Client: The target is the MepB protein from Sphingobacterium, possibly a single domain of it: MYFSKIKKHYLLMPVATHTNLIIRLIERLYLPVSQLQQLQFDKESSSYHAASFIAEDQNILFRKANITPKKIGQFVTLWKRNSSSGETQPFDTTDQVDRVIILVTDKDRYGVFIFSAEILRKMKIFTHENITGKRGFRVYAPWDNPENKRAMKTKEWQISYFEYLEPDRIESKSILLA

The starting antibody Fv, with its heavy chain (HC) and light chain (LC) each numbered sequentially, is: VH: QVQLQESGPGLVKPSETLSLTCTVSGFSIRSYFLHWVRQAPGKGLEWLGVIRLTGGTEYNTPFTSRLTISVDTSKNQFSLKLSSVTAADTAVYYCARALIYTFDHWGQGTLVTVSS VL: EIVLTQSPDFQSVTPKEKVTITCRASQSIEPALHWYQQKPDQSPKLLIKHTSPLESGIPSRFSGSGSGTDFTLTINSLEAEDAATYYCQQRIREPLTFGQGTKLEIK

Predicted starting complex, target first:
Amino acid sequence: MYFSKIKKHYLLMPVATHTNLIIRLIERLYLPVSQLQQLQFDKESSSYHAASFIAEDQNILFRKANITPKKIGQFVTLWKRNSSSGETQPFDTTDQVDRVIILVTDKDRYGVFIFSAEILRKMKIFTHENITGKRGFRVYAPWDNPENKRAMKTKEWQISYFEYLEPDRIESKSILLA
Amino acid sequence: QVQLQESGPGLVKPSETLSLTCTVSGFSIRSYFLHWVRQAPGKGLEWLGVIRLTGGTEYNTPFTSRLTISVDTSKNQFSLKLSSVTAADTAVYYCARALIYTFDHWGQGTLVTVSS
Amino acid sequence: EIVLTQSPDFQSVTPKEKVTITCRASQSIEPALHWYQQKPDQSPKLLIKHTSPLESGIPSRFSGSGSGTDFTLTINSLEAEDAATYYCQQRIREPLTFGQGTKLEIK
């Protein structure tokens, strides 16, 4: 497949530190990276550590959210390019995305949101029929304490999809790629 | 509605292999981490292990040499095998699901007695 | 391995009273602690996740709090149906561990 073709042309290559973080998280949640299909990194969204892969017939998108200076919580982009117009647009329910995994970190605290396509459709993050989704959205970890009503309601549904991660399994000793 | 149901023999002889199956419904077995937890009579809860979304397993330290957790997605089932059992393995065995480690749904439990 | 120690082991209480159950961890796990309720002859049921958020469908008389190594489950105005054993669980690292349990009996 595409990953196999790239692997043949680049037998052994150094891997960037942010790539190591993504690989270690994938291996913690799933299987070693050598057993995944179509692992790809998106250079256009590298500040959000964008990746995609296939695990046991599930199409999975990965992002790392970022803390922003003036707002509680973290922001993550989640968009694709339209092949015809070249414009960015939200993902939609026909894109065959099964799960979106969003890593959140704050100093020594680590966690993931594991969103299903259905909840992202329900909350209008994925485009569905005539209802346009979002190219980015805020996530609220348990340690984020927003005060306005809209943000509190957003945190309320998101928390059901959140899990804490072991910090010592994600830090620098997770630098190596498979 | 989400359901998990344990099944298997309620009596196992010492030194043999305890084998249980958990049948699930109401959710995709591939969308959750799947765990086994046991409770000896009159005792607390003891985590045995997990099988992750793509088949990776981790076992609690005392069981690493005796425990196997496996999944059969075509049957919506996952299984536990515990070899070389003794009376100390007598317990109620629960299957449970989690996104990772938060057990939001449990099976009813099945008592397995290890006796001659 | 992270050891969770609950207190008390047993408590007899009268309906309508406030009940407090504690869980102490051998190392800092905040906020990665869950509470479960297990009624007689039933499987455990998730009450509180991540120290304080209530699971959907859990009565508001239940609340959780804590920091660092010390965590508390509180039941305000206890009802007869709350007779059960309560377990804390840490979920910060494998192996996952539970407290030894706190059994509540209603007089």

Consultant: All the structures and binding outcomes here are predictions from modeled complexes, and none is measured.

Client: With HC Gly56Glu/LC Arg91Gly, is binding to the target tightened or loosened?

Consultant: Seemingly neither, according to the prediction. The variant adds an acid to CDR-H2 and removes a long, basic side chain from CDR-L3. Neither it nor the starting design can be placed reliably on the target, so there are no contacts to interpret. The starting design remains the template, the design on which the next variant is built.

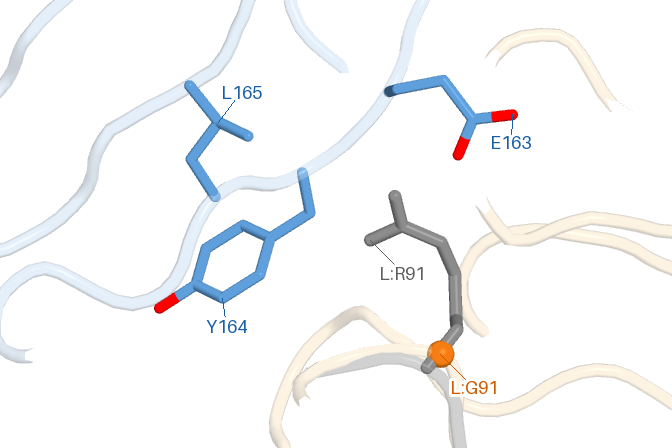
LC Arg91Gly is shown with the old side chain in gray, the new residue in orange and target Glu163, Tyr164 and Leu165 in blue. Throughout, dashed lines are the polar contacts of just the one model drawn; only those that persist from model to model count as bonds in the text.

Client: Does LC Pro53Tyr make the association with the target less stable?

Consultant: No, the predicted association becomes far more stable, and the complex now has a credible arrangement. The new CDR-L2 tyrosine rests against target Pro142, Lys155 and Ile159, and hydrogen-bonds to Lys155 and the backbone of Pro142. A broad ring with a polar tip plausibly suits this mixed surface, though removing proline may also free the loop. This variant becomes the template.

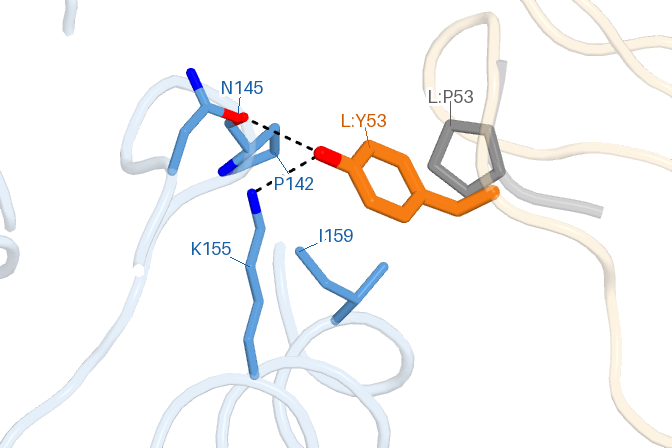
LC Pro53Tyr is shown with target Pro142, Asn145, Lys155 and Ile159.

Client: How would you tag LC Pro31Tyr: better, worse or a tie?

Consultant: Better, as modeled. The CDR-L1 proline lies against target Tyr164, whereas the tyrosine reaches target Pro142 and Trp143, whose rings are likely good partners for an aromatic side chain. Elsewhere, HC Glu58 gains a salt bridge to target Arg169 and several packing contacts come and go, so the benefit may not be wholly local. The substitution is carried forward.

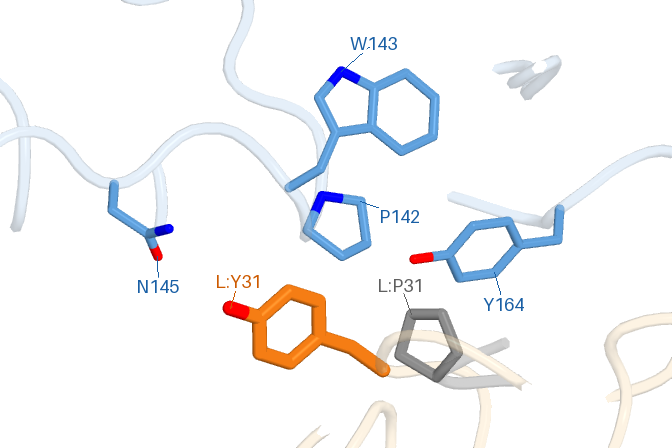
LC Pro31Tyr is shown with target Pro142, Trp143, Asn145 and Tyr164.

Client: Does HC Ser31Asp tighten binding or loosen it?

Consultant: Predicted binding hardly moves. The CDR-H1 serine hydrogen-bonds to target Gln58 and, through its own backbone, to target Arg99. Aspartate trades those bonds for a salt bridge with the same arginine, apparently an even exchange. The template keeps its serine.

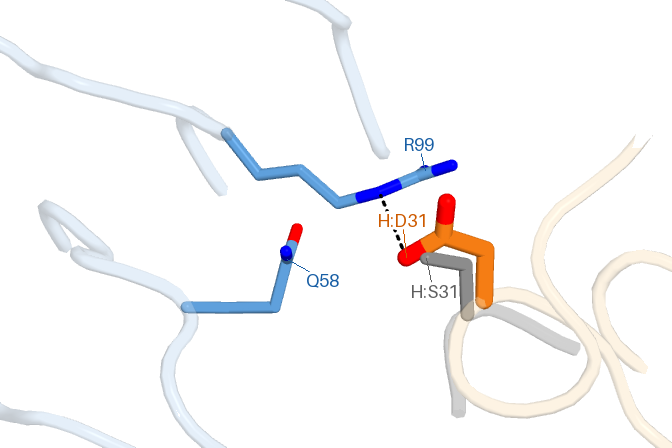
HC Ser31Asp is shown with target Gln58 and Arg99.

Client: Is the association less stable with LC Glu30Lys/Tyr53Val?

Consultant: Yes, it is predicted to be much less stable. LC Glu30 in CDR-L1 forms a salt bridge with target Arg109 and also touches target Tyr164. Lysine reverses the charge and replaces these contacts with a hydrogen bond to the backbone of target Asp108. Valine at LC 53 still meets target Ile159, as tyrosine does, but offers less surface. Either substitution could be costly, and neither is kept.

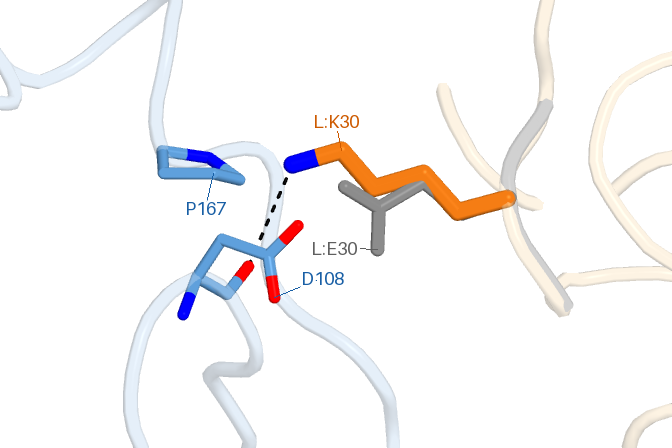
LC Glu30Lys is shown with target Asp108 and Pro167, with the old binder overlaid on the new pose.

Client: Better, worse or a tie for HC Leu53Val/LC Glu30Gly?

Consultant: Far worse, in the prediction. Either side chain at HC 53, in CDR-H2, touches target Tyr30. Glycine at LC 30, however, makes no lasting contact, giving up target Arg109 and Tyr164, and neighboring LC Tyr31 comes away from target Pro142 and Trp143. That suggests the acid helps anchor CDR-L1, although the valine may share the blame. The template stands.

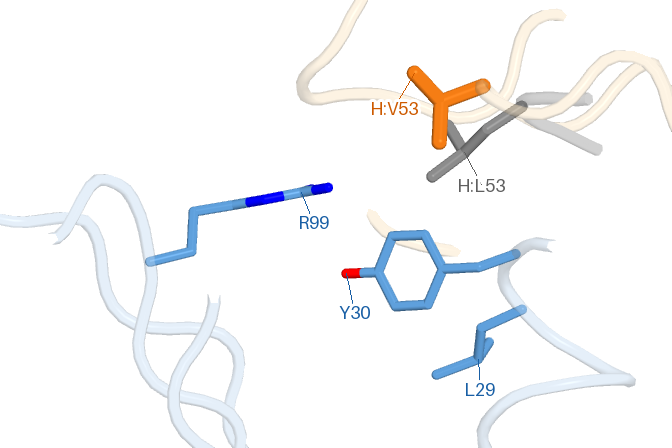
HC Leu53Val is shown with target Leu29, Tyr30 and Arg99.

Client: With HC Arg52His/LC Glu30Asp, is binding tightened or loosened?

Consultant: Tightened, by the look of the model. HC Arg52 in CDR-H2 hydrogen-bonds to the backbone of target Arg28, but brings its positive charge close to both that arginine and target Arg169. Histidine, smaller and mostly neutral, only grazes Arg28 and probably eases the repulsion. At LC 30, aspartate preserves the salt bridge to target Arg109 and adds a hydrogen bond to target Tyr164. The contributions cannot be separated, and both substitutions enter the template.

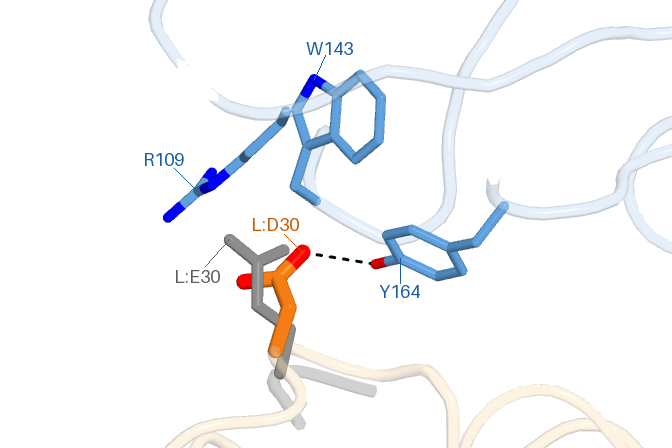
LC Glu30Asp is shown with target Arg109, Trp143 and Tyr164.

Client: Does HC Thr54Ala destabilize the association?

Consultant: No, computed stability is about the same. Alanine loses the hydrogen bond from this CDR-H2 threonine to the backbone of target Tyr30, yet still sits against target Tyr30 and Leu31. The hydroxyl seems to add little, perhaps because water can satisfy that backbone equally well. The template is unchanged.

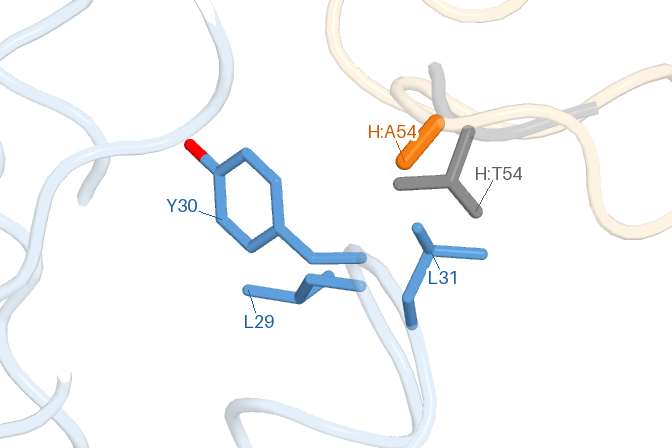
HC Thr54Ala is shown with target Leu29, Tyr30 and Leu31.

Client: Which tag fits HC Leu99Arg/LC Tyr31Met: better, worse or tie?

Consultant: Worse, by prediction. HC Leu99 in CDR-H3 nestles against target Ile114, Tyr161 and Glu163. Arginine keeps the latter two and hydrogen-bonds to the backbone of target Ser160, but loses the nonpolar Ile114. Methionine at LC 31 retains target Pro142 while losing Trp143. Each substitution thus sacrifices hydrophobic packing, which may explain the decline, and neither is carried forward.

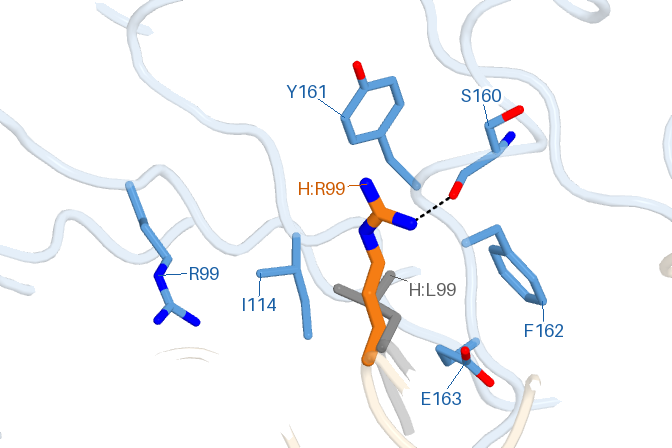
HC Leu99Arg is shown with target Arg99, Ile114, Ser160, Tyr161, Phe162 and Glu163.

Client: Is binding tighter or looser with LC Glu94Ile?

Consultant: Seemingly neither, as computed. This CDR-L3 glutamate forms a salt bridge with target Arg169 but also lies near the negative target Glu166. Isoleucine removes attraction and repulsion together, and its backbone still hydrogen-bonds to Glu166. The effects may roughly cancel, and the template stays as it is.

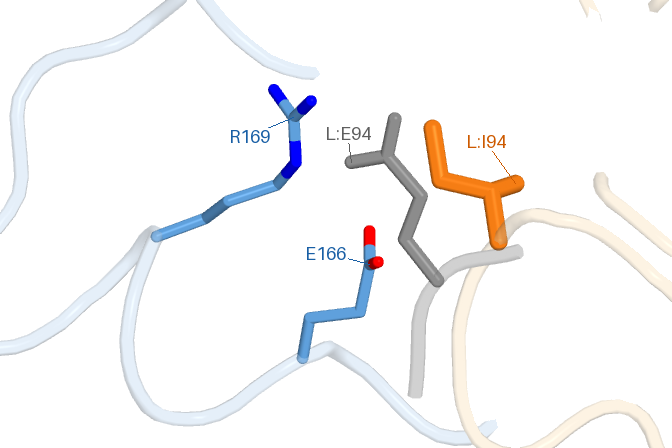
LC Glu94Ile is shown with target Glu166 and Arg169.

Client: Does LC Lys49Tyr/Tyr53Met make the complex less stable?

Consultant: Yes, predicted stability falls sharply. At framework position LC 49, tyrosine keeps lysine's contact with target Ser160 and adds target Ile159. Methionine at LC 53 still touches target Glu156 and Ile159, but both the hydrogen bond and the packing with target Lys155 disappear. That loss is a plausible cause, given the effect of introducing LC Tyr53 alone, though a bulky ring at LC 49 could also hurt. Both substitutions are dropped.

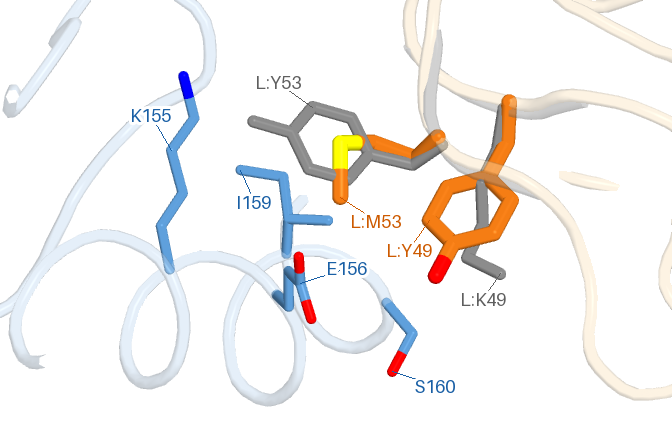
LC Lys49Tyr/Tyr53Met is shown with target Lys155, Glu156, Ile159 and Ser160.

Client: Would you call LC Arg91Val/Glu94Asp better, worse or a tie?

Consultant: Better, the prediction says. LC Arg91 has a salt bridge to target Glu166 but sits near the positive target Arg28. Valine sheds both interactions and merely brushes target Tyr164, while aspartate at LC 94 makes the same contacts as glutamate. Nearby, LC Tyr31 gains a hydrogen bond to target Asn145, and LC His50 settles against Tyr164. Reduced repulsion and a closer fit of these neighbors may account for the gain, which belongs to the pair. This variant becomes the template.

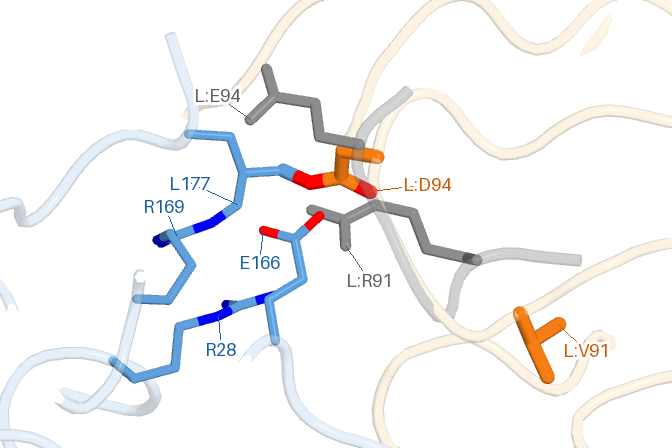
LC Arg91Val/Glu94Asp is shown with target Arg28, Glu166, Arg169 and Leu177.

Client: With LC Ala32Val, does binding tighten or loosen?

Consultant: It loosens, going by the model. Both residues contact target Tyr164, but with valine in this CDR-L1 position, LC Asp30 loses its packing and hydrogen bond to that tyrosine. The salt bridge between HC Glu58 and target Arg169 also goes, although other contacts form with target Phe162 and Arg169. The extra bulk probably disturbs a snug fit, and alanine stays.

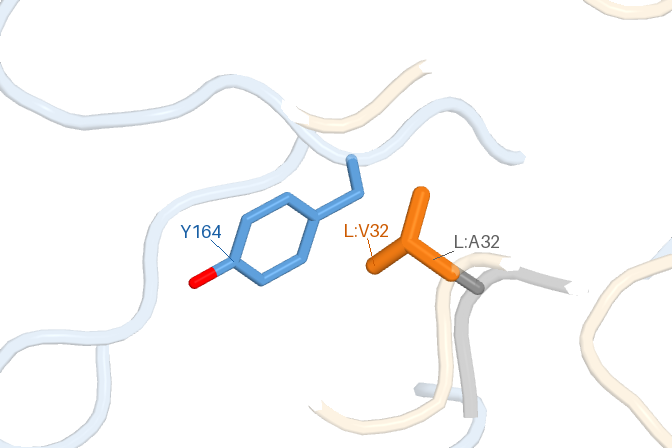
LC Ala32Val is shown with target Tyr164.

Client: Does HC Ile100Asn leave the association less stable?

Consultant: Yes, far less stable in the prediction. This CDR-H3 isoleucine fits against target Leu29, Ile114 and Glu163, and its backbone hydrogen-bonds to Glu163. Asparagine retains only the packing with Glu163, and the backbone bond from HC Thr102 to that residue vanishes as well. A polar amide seems a poor match for this hydrophobic patch, and losing the anchor may unseat the loop. The template keeps isoleucine.

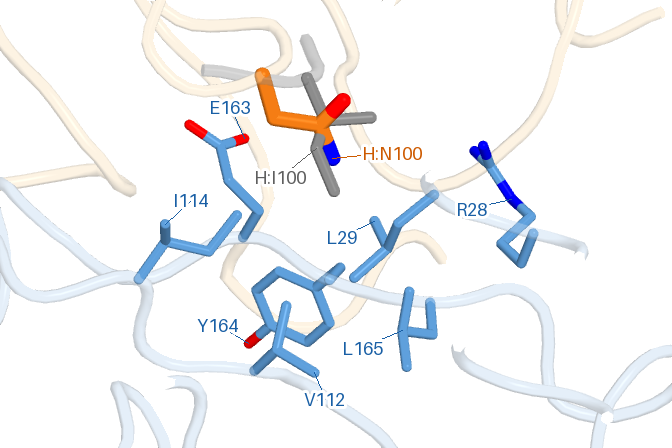
HC Ile100Asn is shown with target Arg28, Leu29, Val112, Ile114, Glu163, Tyr164 and Leu165.

Client: What is the tag for HC Thr57Lys/LC Ala32Lys: better, worse or tie?

Consultant: Worse, as modeled. Neither residue at HC 57, in CDR-H2, engages the target consistently. Lysine at LC 32 keeps alanine's contact with target Tyr164 and gains a salt bridge to target Glu166, but the binder shifts. LC Asp30 loses its bonds to target Arg109 and Tyr164, and HC Glu58 its bridge to target Arg169. As with valine, crowding at LC 32 is a reasonable inference, though an effect from HC 57 cannot be excluded. Neither is retained.

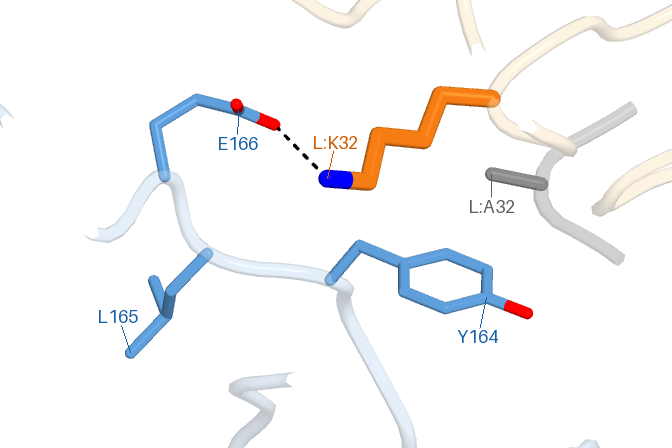
LC Ala32Lys is shown with target Tyr164, Leu165 and Glu166.

Client: Which design comes out best overall?

Consultant: The one combining HC Arg52His with LC Glu30Asp/Pro31Tyr/Pro53Tyr/Arg91Val/Glu94Asp. It has a confidently modeled interface and is predicted to bind far better than the starting design. Its sequence is: VH: QVQLQESGPGLVKPSETLSLTCTVSGFSIRSYFLHWVRQAPGKGLEWLGVIHLTGGTEYNTPFTSRLTISVDTSKNQFSLKLSSVTAADTAVYYCARALIYTFDHWGQGTLVTVSS VL: EIVLTQSPDFQSVTPKEKVTITCRASQSIDYALHWYQQKPDQSPKLLIKHTSYLESGIPSRFSGSGSGTDFTLTINSLEAEDAATYYCQQVIRDPLTFGQGTKLEIK

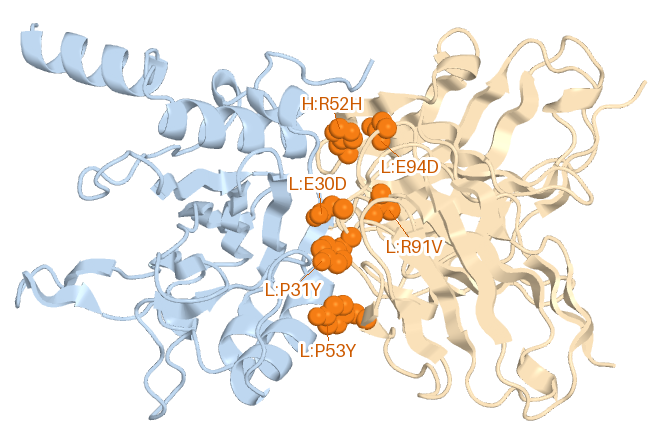
The whole final complex is shown with the target in pale blue, the binder in pale orange and the side chains that differ from the start as orange spheres.

Client: So what does this target want from a binder?

Consultant: The predictions favor a hydrophobic CDR-H3, with isoleucine at HC 100 against target Leu29 and Ile114, probably leucine at HC 99, and the loop's backbone bonded to target Glu163. They also favor tyrosine at LC 53, facing target Lys155 and Ile159, and at LC 31, over target Pro142 and Trp143. Around target Tyr164, they prefer a small alanine at LC 32 and, judging from paired substitutions, an acid at LC 30 that also reaches target Arg109.

They argue against a polar side chain at HC 100, added bulk at LC 32 and, less directly, arginines at HC 52 and LC 91 near target Arg28. HC 31, HC 54 and LC 94 appear more tolerant. A new salt bridge is not in itself expected to strengthen binding, especially when it displaces contacts that already fit.